The target was 4a-hydroxytetrahydrobiopterin dehydratase from Pichiaceae.

Target sequence: MSKIKYIKLSLTEISNSLKKLPVDYTQSQPWRLSVKSDIQPSVDKLTRQFTFKTFEDTWAFLTKVSMRSHLSGHHPKITTVYNSVEIELTTHDVEGLTELDFQLAKRFTNYANQIGEKPKM

Starting nanobody (VHH) sequence: EVQLVESGGGLVQPGGSLRLSCAASGFGISKYGMSWVRQAPGKGLEWIGRISTSGKTNYNPSLKSLVTISRDNSKNTLYLQMNSLRAEDTATYYCARDFQRGDGSYSDGTFEFPYWGQGTTVTVSS

Folding the sequences together gives this model.
Amino acid sequence: MSKIKYIKLSLTEISNSLKKLPVDYTQSQPWRLSVKSDIQPSVDKLTRQFTFKTFEDTWAFLTKVSMRSHLSGHHPKITTVYNSVEIELTTHDVEGLTELDFQLAKRFTNYANQIGEKPKM
Amino acid sequence: EVQLVESGGGLVQPGGSLRLSCAASGFGISKYGMSWVRQAPGKGLEWIGRISTSGKTNYNPSLKSLVTISRDNSKNTLYLQMNSLRAEDTATYYCARDFQRGDGSYSDGTFEFPYWGQGTTVTVSS
């Protein structure tokens, strides 16, 4: 199996990459960088909340997310209740974010756009 | 469009002082919690401190004696004053904004920021 080596992104690169994700912030929650305030080594995480109109749409989204994550060999933390999904991306090998995290975030955003998220109130 | 632009970085000698600025546009800085974060070369993110919508400040305990965060609402600008600088303070310094209005703190001590500046580099060297 060919292994692609991804390099830890700087905060400048993360900032630029966040701006490029195809999220309509007037209708949806943004992707966000999570930063801990304690003295433990910080592991950068890319997090987003998704809300769908129906349970069926939610599991259609989750199915696409699961299959893509498997193909990429890169698995997010997924938390779901009914029509709500929270996705958390990080690259453990570098204790931070890589281009792979943003590639997946872009794909997951496109999946949600195609299925149709519930507009935020 | 929300934009954050840091400035004021540069080369400074050990023991020196420096004030960084973060000019905000697209929102009023008094409406959101604002933070400073830094990243030394080859190191992870280090949260420096936060100023709430009410003006209350909280700091990383390891940096508390060295830094002061303030803002000027009329200039829509956030400041980081740093004193007694050391070689280990060499880093790129970023400002960041909360994604929701208010003085929110997340339950596990995590701050989540959708908006970040491009950074300004501080080098502490003789």

Every structure and binding outcome described here comes from computation, not from experiment.

## Round 1: T110V

The first edit, T110V, replaced a hydroxyl with a methyl group in the binder's CDR3 (residues are numbered sequentially along each chain). T110 had only grazed target residues S34, V35 and K36. Predicted binding was reduced, and the starting design remained the reference. The variant could not be placed reliably on the target, and the faint original contacts did not explain the loss.

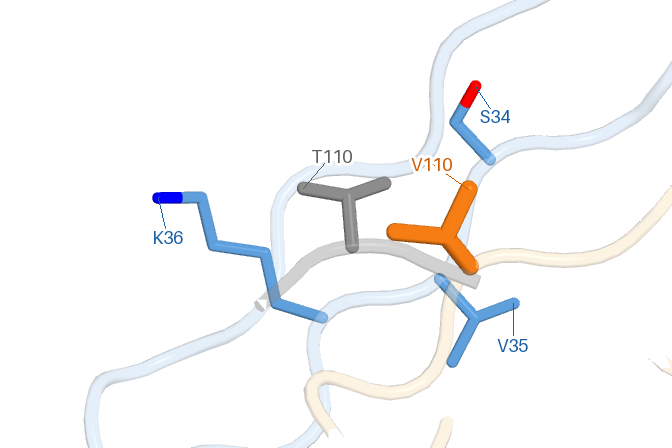
T110V laid onto the reference pose near target S34, V35 and K36, with the old side chain in gray, the new one in orange and target residues in blue. Here and below, any dashes link polar atoms that lie close in one sampled model; the description keeps to bonds found in a majority of the models.

## Round 2: F111N

F111N exchanged an aromatic ring for a small amide. Binder F111 had rested against target S37, while its backbone was hydrogen-bonded to that of V35, in a target strand. The variant underperformed in silico and had no dependable pose. Because asparagine can form the same backbone bond, loss of the ring was the likelier cause.

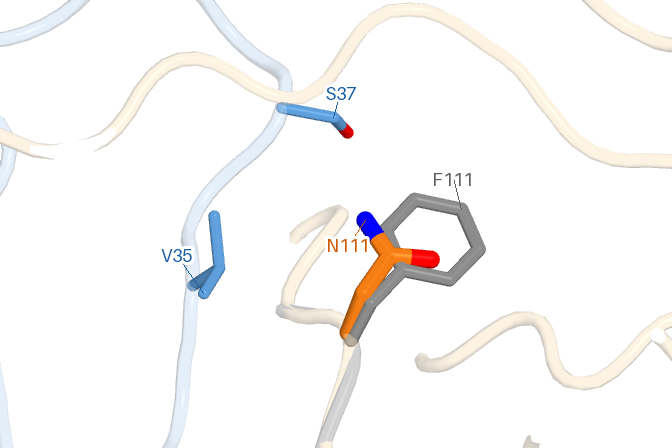
F111N beside target V35 and S37.

## Round 3: G109D/E112Q

G109D/E112Q added a negative charge at one CDR3 position and removed one at another. The backbone of G109 had been hydrogen-bonded to target loop residue S37, and E112 had lain against target R32 and S34, forming a salt bridge with the arginine. The pair came out behind in the prediction, with its binding geometry unresolved. Neutralizing the salt bridge may have been costly, but its effect could not be separated from that of the new aspartate.

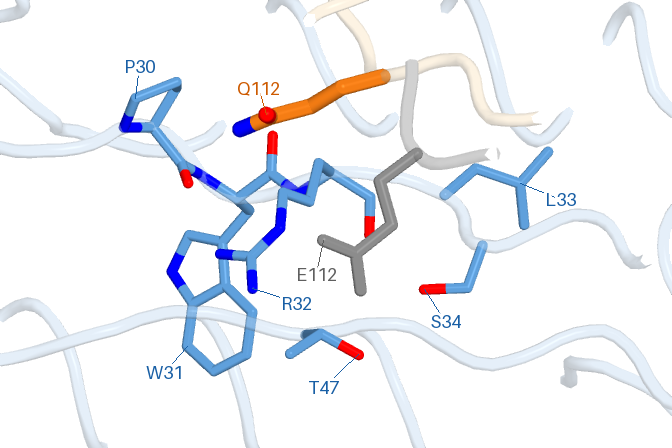
E112Q laid onto the reference pose, with target P30 through S34 and T47.

## Round 4: G109Y/E112M

G109Y/E112M placed a bulky ring at the glycine that bonded to target S37, and a nonpolar chain at the glutamate that paired with target R32. Predicted affinity fell, and no trustworthy pose emerged. Methionine has roughly the reach of glutamate but cannot form a salt bridge, so the result was compatible with a role for the charge, although the tyrosine could also have been responsible.

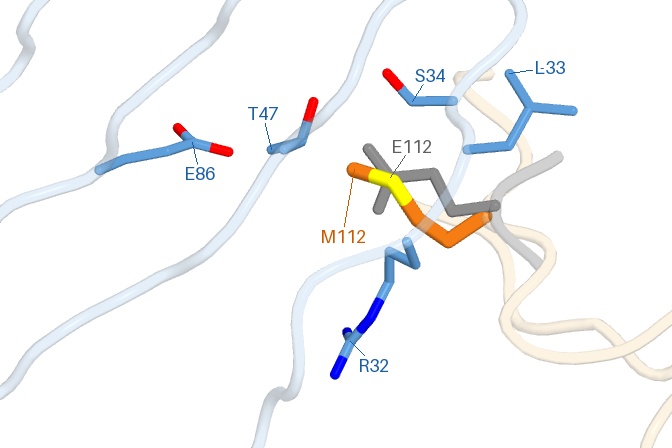
E112M among target R32, L33, S34, T47 and E86.

## Round 5: G109D/F113L

G109D/F113L combined the aspartate beside target S37 with a smaller hydrophobic residue further along CDR3. F113 had contacted target V35 and shared a backbone hydrogen bond with target L33. The modelled interface deteriorated, and the pose was too uncertain for new contacts to be read. G109D had now appeared in two unfavorable pairs, though this round alone could not assign the blame.

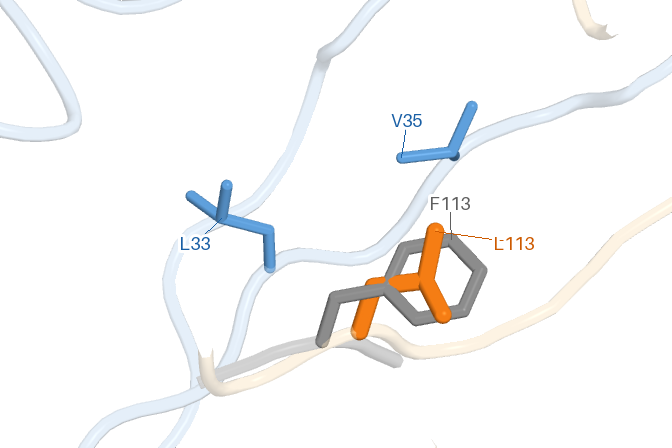
F113L, from the G109D/F113L variant, with target L33 and V35.

## Round 6: E112N/Y115V

In E112N/Y115V, the salt-bridge partner of target R32 became a shorter, neutral amide, and a tyrosine that only brushed target Y25 became valine. This variant underperformed the reference in silico and lacked a well-defined pose. The missing charge was again a plausible cause, but Y115 might have supported the binder's own loop despite its marginal target contact.

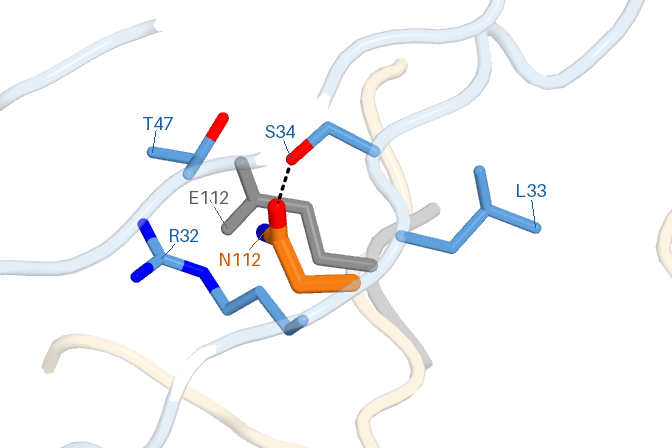
E112N near target R32, L33, S34 and T47.

## Round 7: F111K

F111K put a flexible, positively charged chain in place of the ring that lay against target S37, at the position whose backbone paired with target V35. Predicted affinity fell sharply, and the binder could not be positioned with confidence. Together with F111N, this suggested a preference for an aromatic side chain. The lysine's charge may have added a penalty so near target K36.

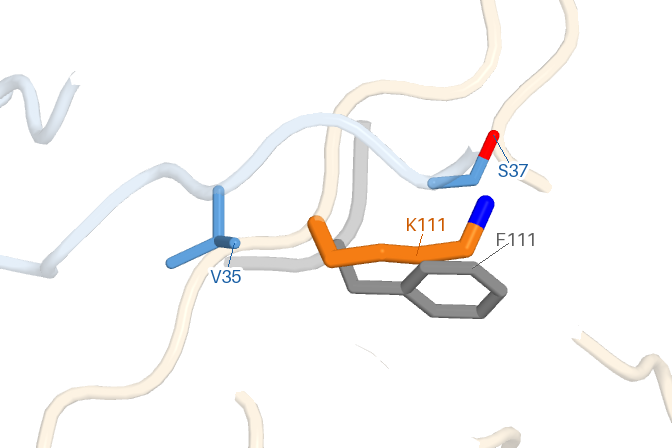
F111K beside target V35 and S37.

## Round 8: F113L

F113L was next made alone, at the residue touching target L33 and V35. Predicted binding was essentially unchanged, so the starting design stayed the reference. Leucine preserved both the backbone bond to L33 and the contact with V35, suggesting that an aliphatic side chain sufficed here. This pointed to G109D, alone or in combination, as the liability in round 5.

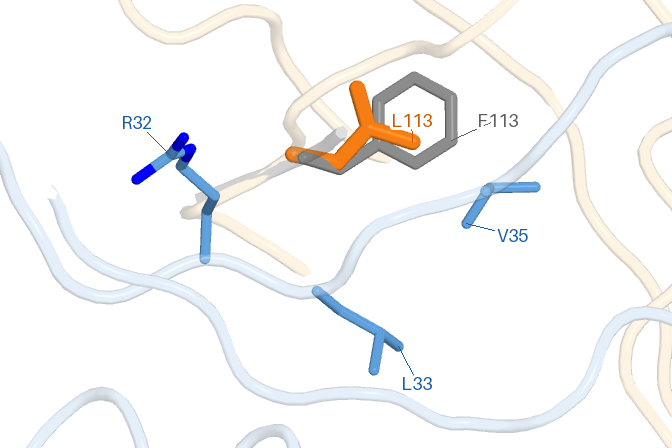
F113L with target R32, L33 and V35.

## Round 9: F111Y

F111Y added a hydroxyl to the ring next to target S37, on the residue that bonded to the backbone of target V35. Predicted binding was improved, and this variant became the reference. Y111 made the same contacts as phenylalanine had. A ring with a polar tip may suit the polar target loop better, but no new hydrogen bond appeared that would account for the gain.

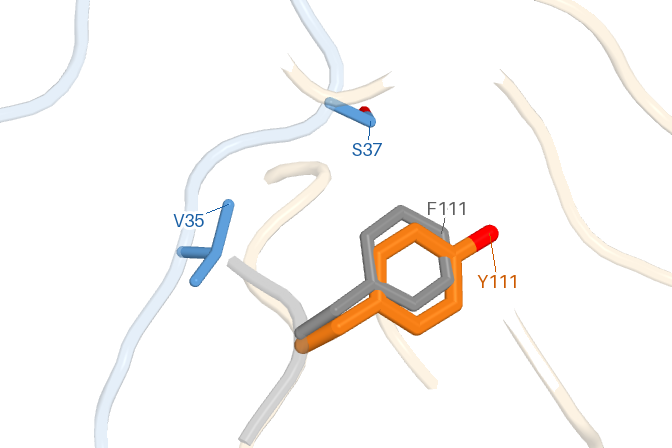
F111Y beside target V35 and S37.

## Round 10: E112D/P114A

On the F111Y background, E112D/P114A shortened the acid and removed a proline ring. E112 had contacted target R32 and S34, pairing with the arginine while lying near the like-charged target E86, and P114 had leaned on target P30. The variant came out behind in the prediction and was set aside.

D112 kept the salt bridge and gained a hydrogen bond to S34, and A114 still touched P30. In the binder framework, however, W116 no longer rested against target helix residue S15, and G117 lost its backbone bond to that serine. Either edit may have shifted how the binder sat against the helix.

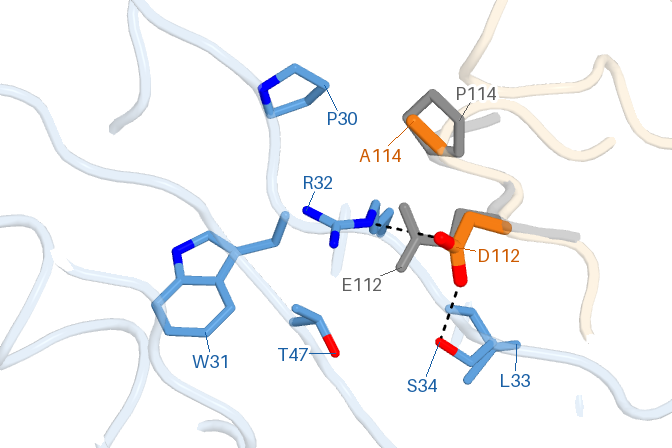
E112D/P114A with target P30 through S34 and T47.

## Round 11: F99M/G109Q

F99M/G109Q replaced a CDR3 ring that spanned target Q29, P30 and R32, and gave a side chain to the glycine bonded to target S37. The modelled interface deteriorated markedly, leaving the F111Y design as the reference. Q109 retained the backbone bonds to S37, whereas M99 reached Q29 and R32 but not P30. Aromatic rings often stack well on proline, which made F99M the more visible suspect, although neither edit was tested alone.

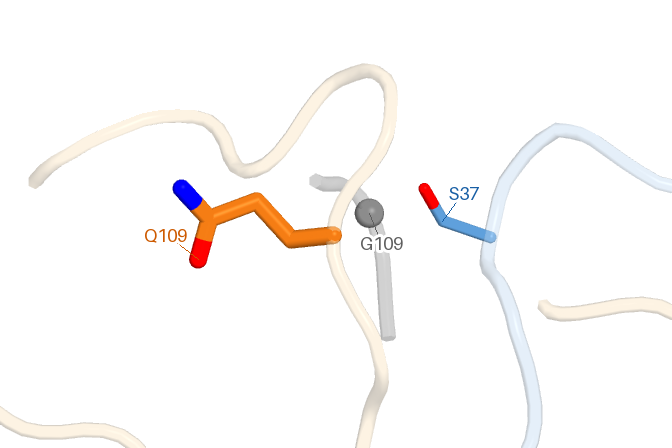
G109Q next to target S37.

## Round 12: D98E/S107N

D98E/S107N lengthened an acid and turned a hydroxyl side chain into an amide, at CDR3 positions that had no persistent contact with the target. Predicted affinity rose substantially, and the variant, which also carried F111Y, became the reference.

Neither new residue engaged the target consistently. Instead, binder R101 formed a salt bridge with target strand residue E86, while also approaching the positively charged target R32, and binder P114 gained contact with R32. The benefit therefore seemed indirect, perhaps arising from a change in loop shape, and could not be credited to either edit individually.

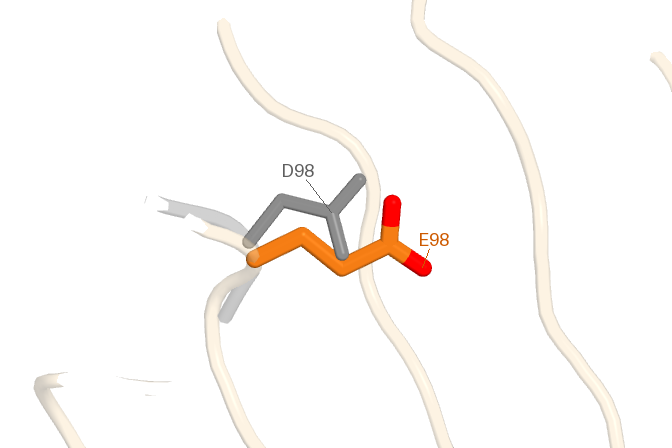
D98E, with no target residue close enough to be drawn.

## Round 13: R101Y

R101Y substituted a neutral ring for the arginine that paired with target E86 and lay near target R32. Predicted binding was greatly reduced, and the edit was not retained. Y101 made no lasting contact with the target. The attraction to E86 apparently outweighed any repulsion from R32, supporting the idea that this salt bridge contributed to the preceding gain.

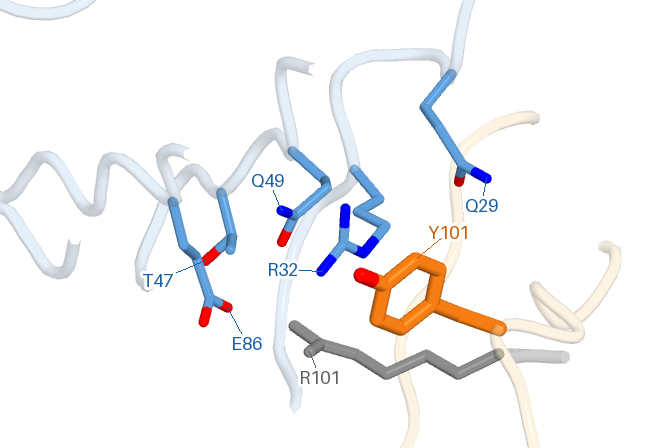
R101Y with target Q29, R32, T47, Q49 and E86.

## Round 14: P114V

P114V introduced a branched hydrophobic side chain where proline had sat against target P30 and R32. The variant came out level in the prediction, and the reference stood. V114 maintained those contacts. Elsewhere, binder E112 gained a hydrogen bond to target S34, and binder W116 bonded to the backbone of target L11 and touched target I14, but binder Y94 lost its hydrogen bonds and packing with target T12. These changes may have roughly cancelled.

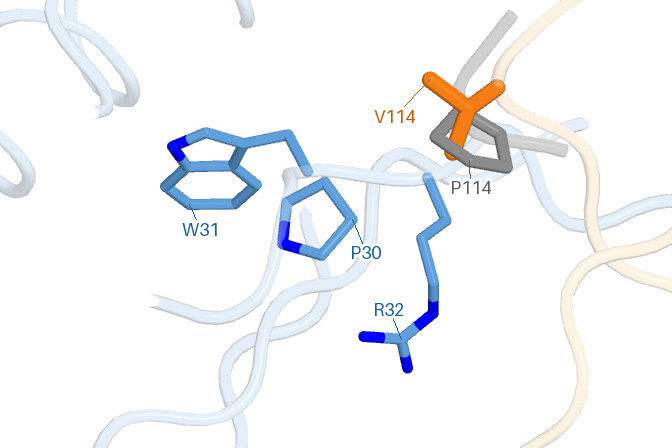
P114V beside target P30, W31 and R32.

## Round 15: G109R

G109R placed a long, positively charged side chain on the glycine whose backbone bonded to target S37. Predicted affinity held about steady, so glycine was kept. R109 preserved the bonds to S37, while binder D108 traded its salt bridge with target K36 for a backbone bond to S37. Position 109 could evidently accommodate bulk, probably because it bound through its main chain. Size alone was thus an unlikely explanation for the earlier losses involving this position.

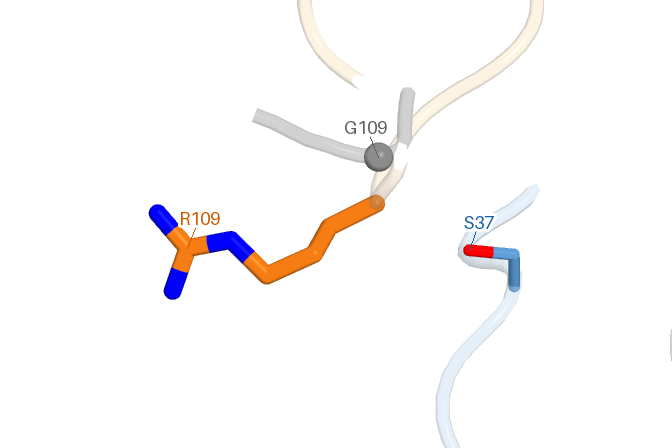
G109R next to target S37.

## Round 16: S54D/G102D

S54D/G102D added acids to CDR2 and CDR3, at positions that had not been in regular contact with the target. Predicted binding was effectively unchanged, and neither edit was carried forward. D54 remained uninvolved, D102 only skimmed target Q29, and binder D108 lost its salt bridge with target K36. As in round 15, that bridge disappeared without an evident net cost, suggesting that it was a minor contributor.

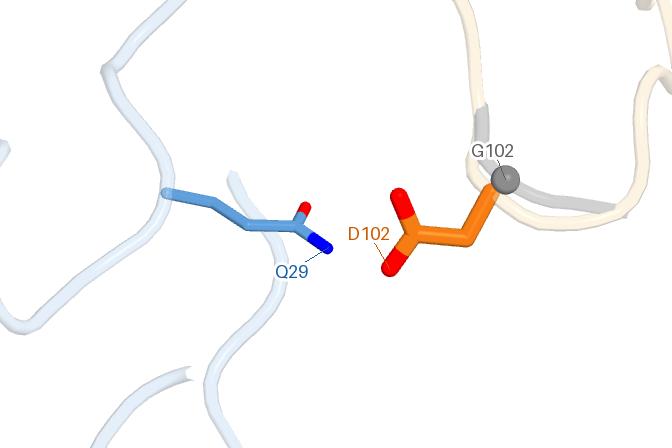
G102D near target Q29.

## The final design and the target's preferences

The best design overall was the round 12 variant, D98E/S107N/F111Y, which far outperformed the starting nanobody in silico and had a confidently predicted interface.

Final sequence: EVQLVESGGGLVQPGGSLRLSCAASGFGISKYGMSWVRQAPGKGLEWIGRISTSGKTNYNPSLKSLVTISRDNSKNTLYLQMNSLRAEDTATYYCAREFQRGDGSYNDGTYEFPYWGQGTTVTVSS

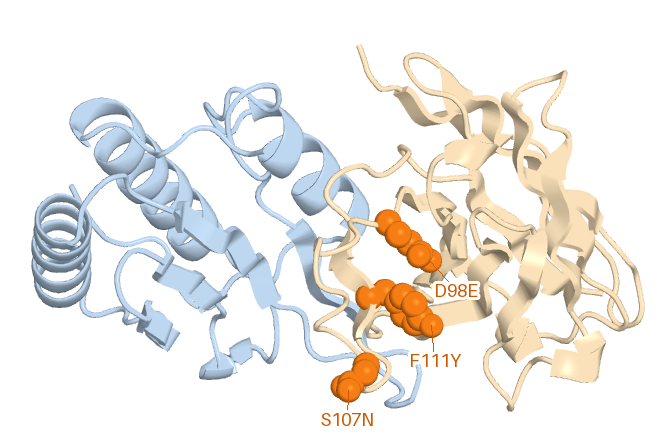
The whole final complex, with the target in pale blue, the binder in pale orange and the side chains changed by D98E/S107N/F111Y as orange spheres.

The predictions favored a CDR3 running alongside the target strand and adjoining loop, with the backbones of binder positions 113, 111 and 109 bonded to target L33, V35 and S37, respectively. The framework completed the interface, although it was never edited. Its Q39, L45, Y94, W116, G117 and Q118 met the target helix at L11, T12, S15 and N16, while its L45, E46 and W47 lay against the target loop from S37 to D44.

Among binder side chains, the clearest predicted preferences were for an aromatic ring at 111, with tyrosine ahead of phenylalanine, and for arginine at 101 to reach target E86. Phenylalanine at 99 over target P30 and glutamate at 112 against target R32 also appeared worth keeping, though that evidence came only from paired edits. E98 and N107 were favored together despite lacking stable target contacts. Position 113 accepted phenylalanine or leucine, 114 proline or valine, and 109 glycine or arginine. The predictions argued against asparagine or lysine at 111, tyrosine at 101, valine at 110 and, less directly, aspartate at 109.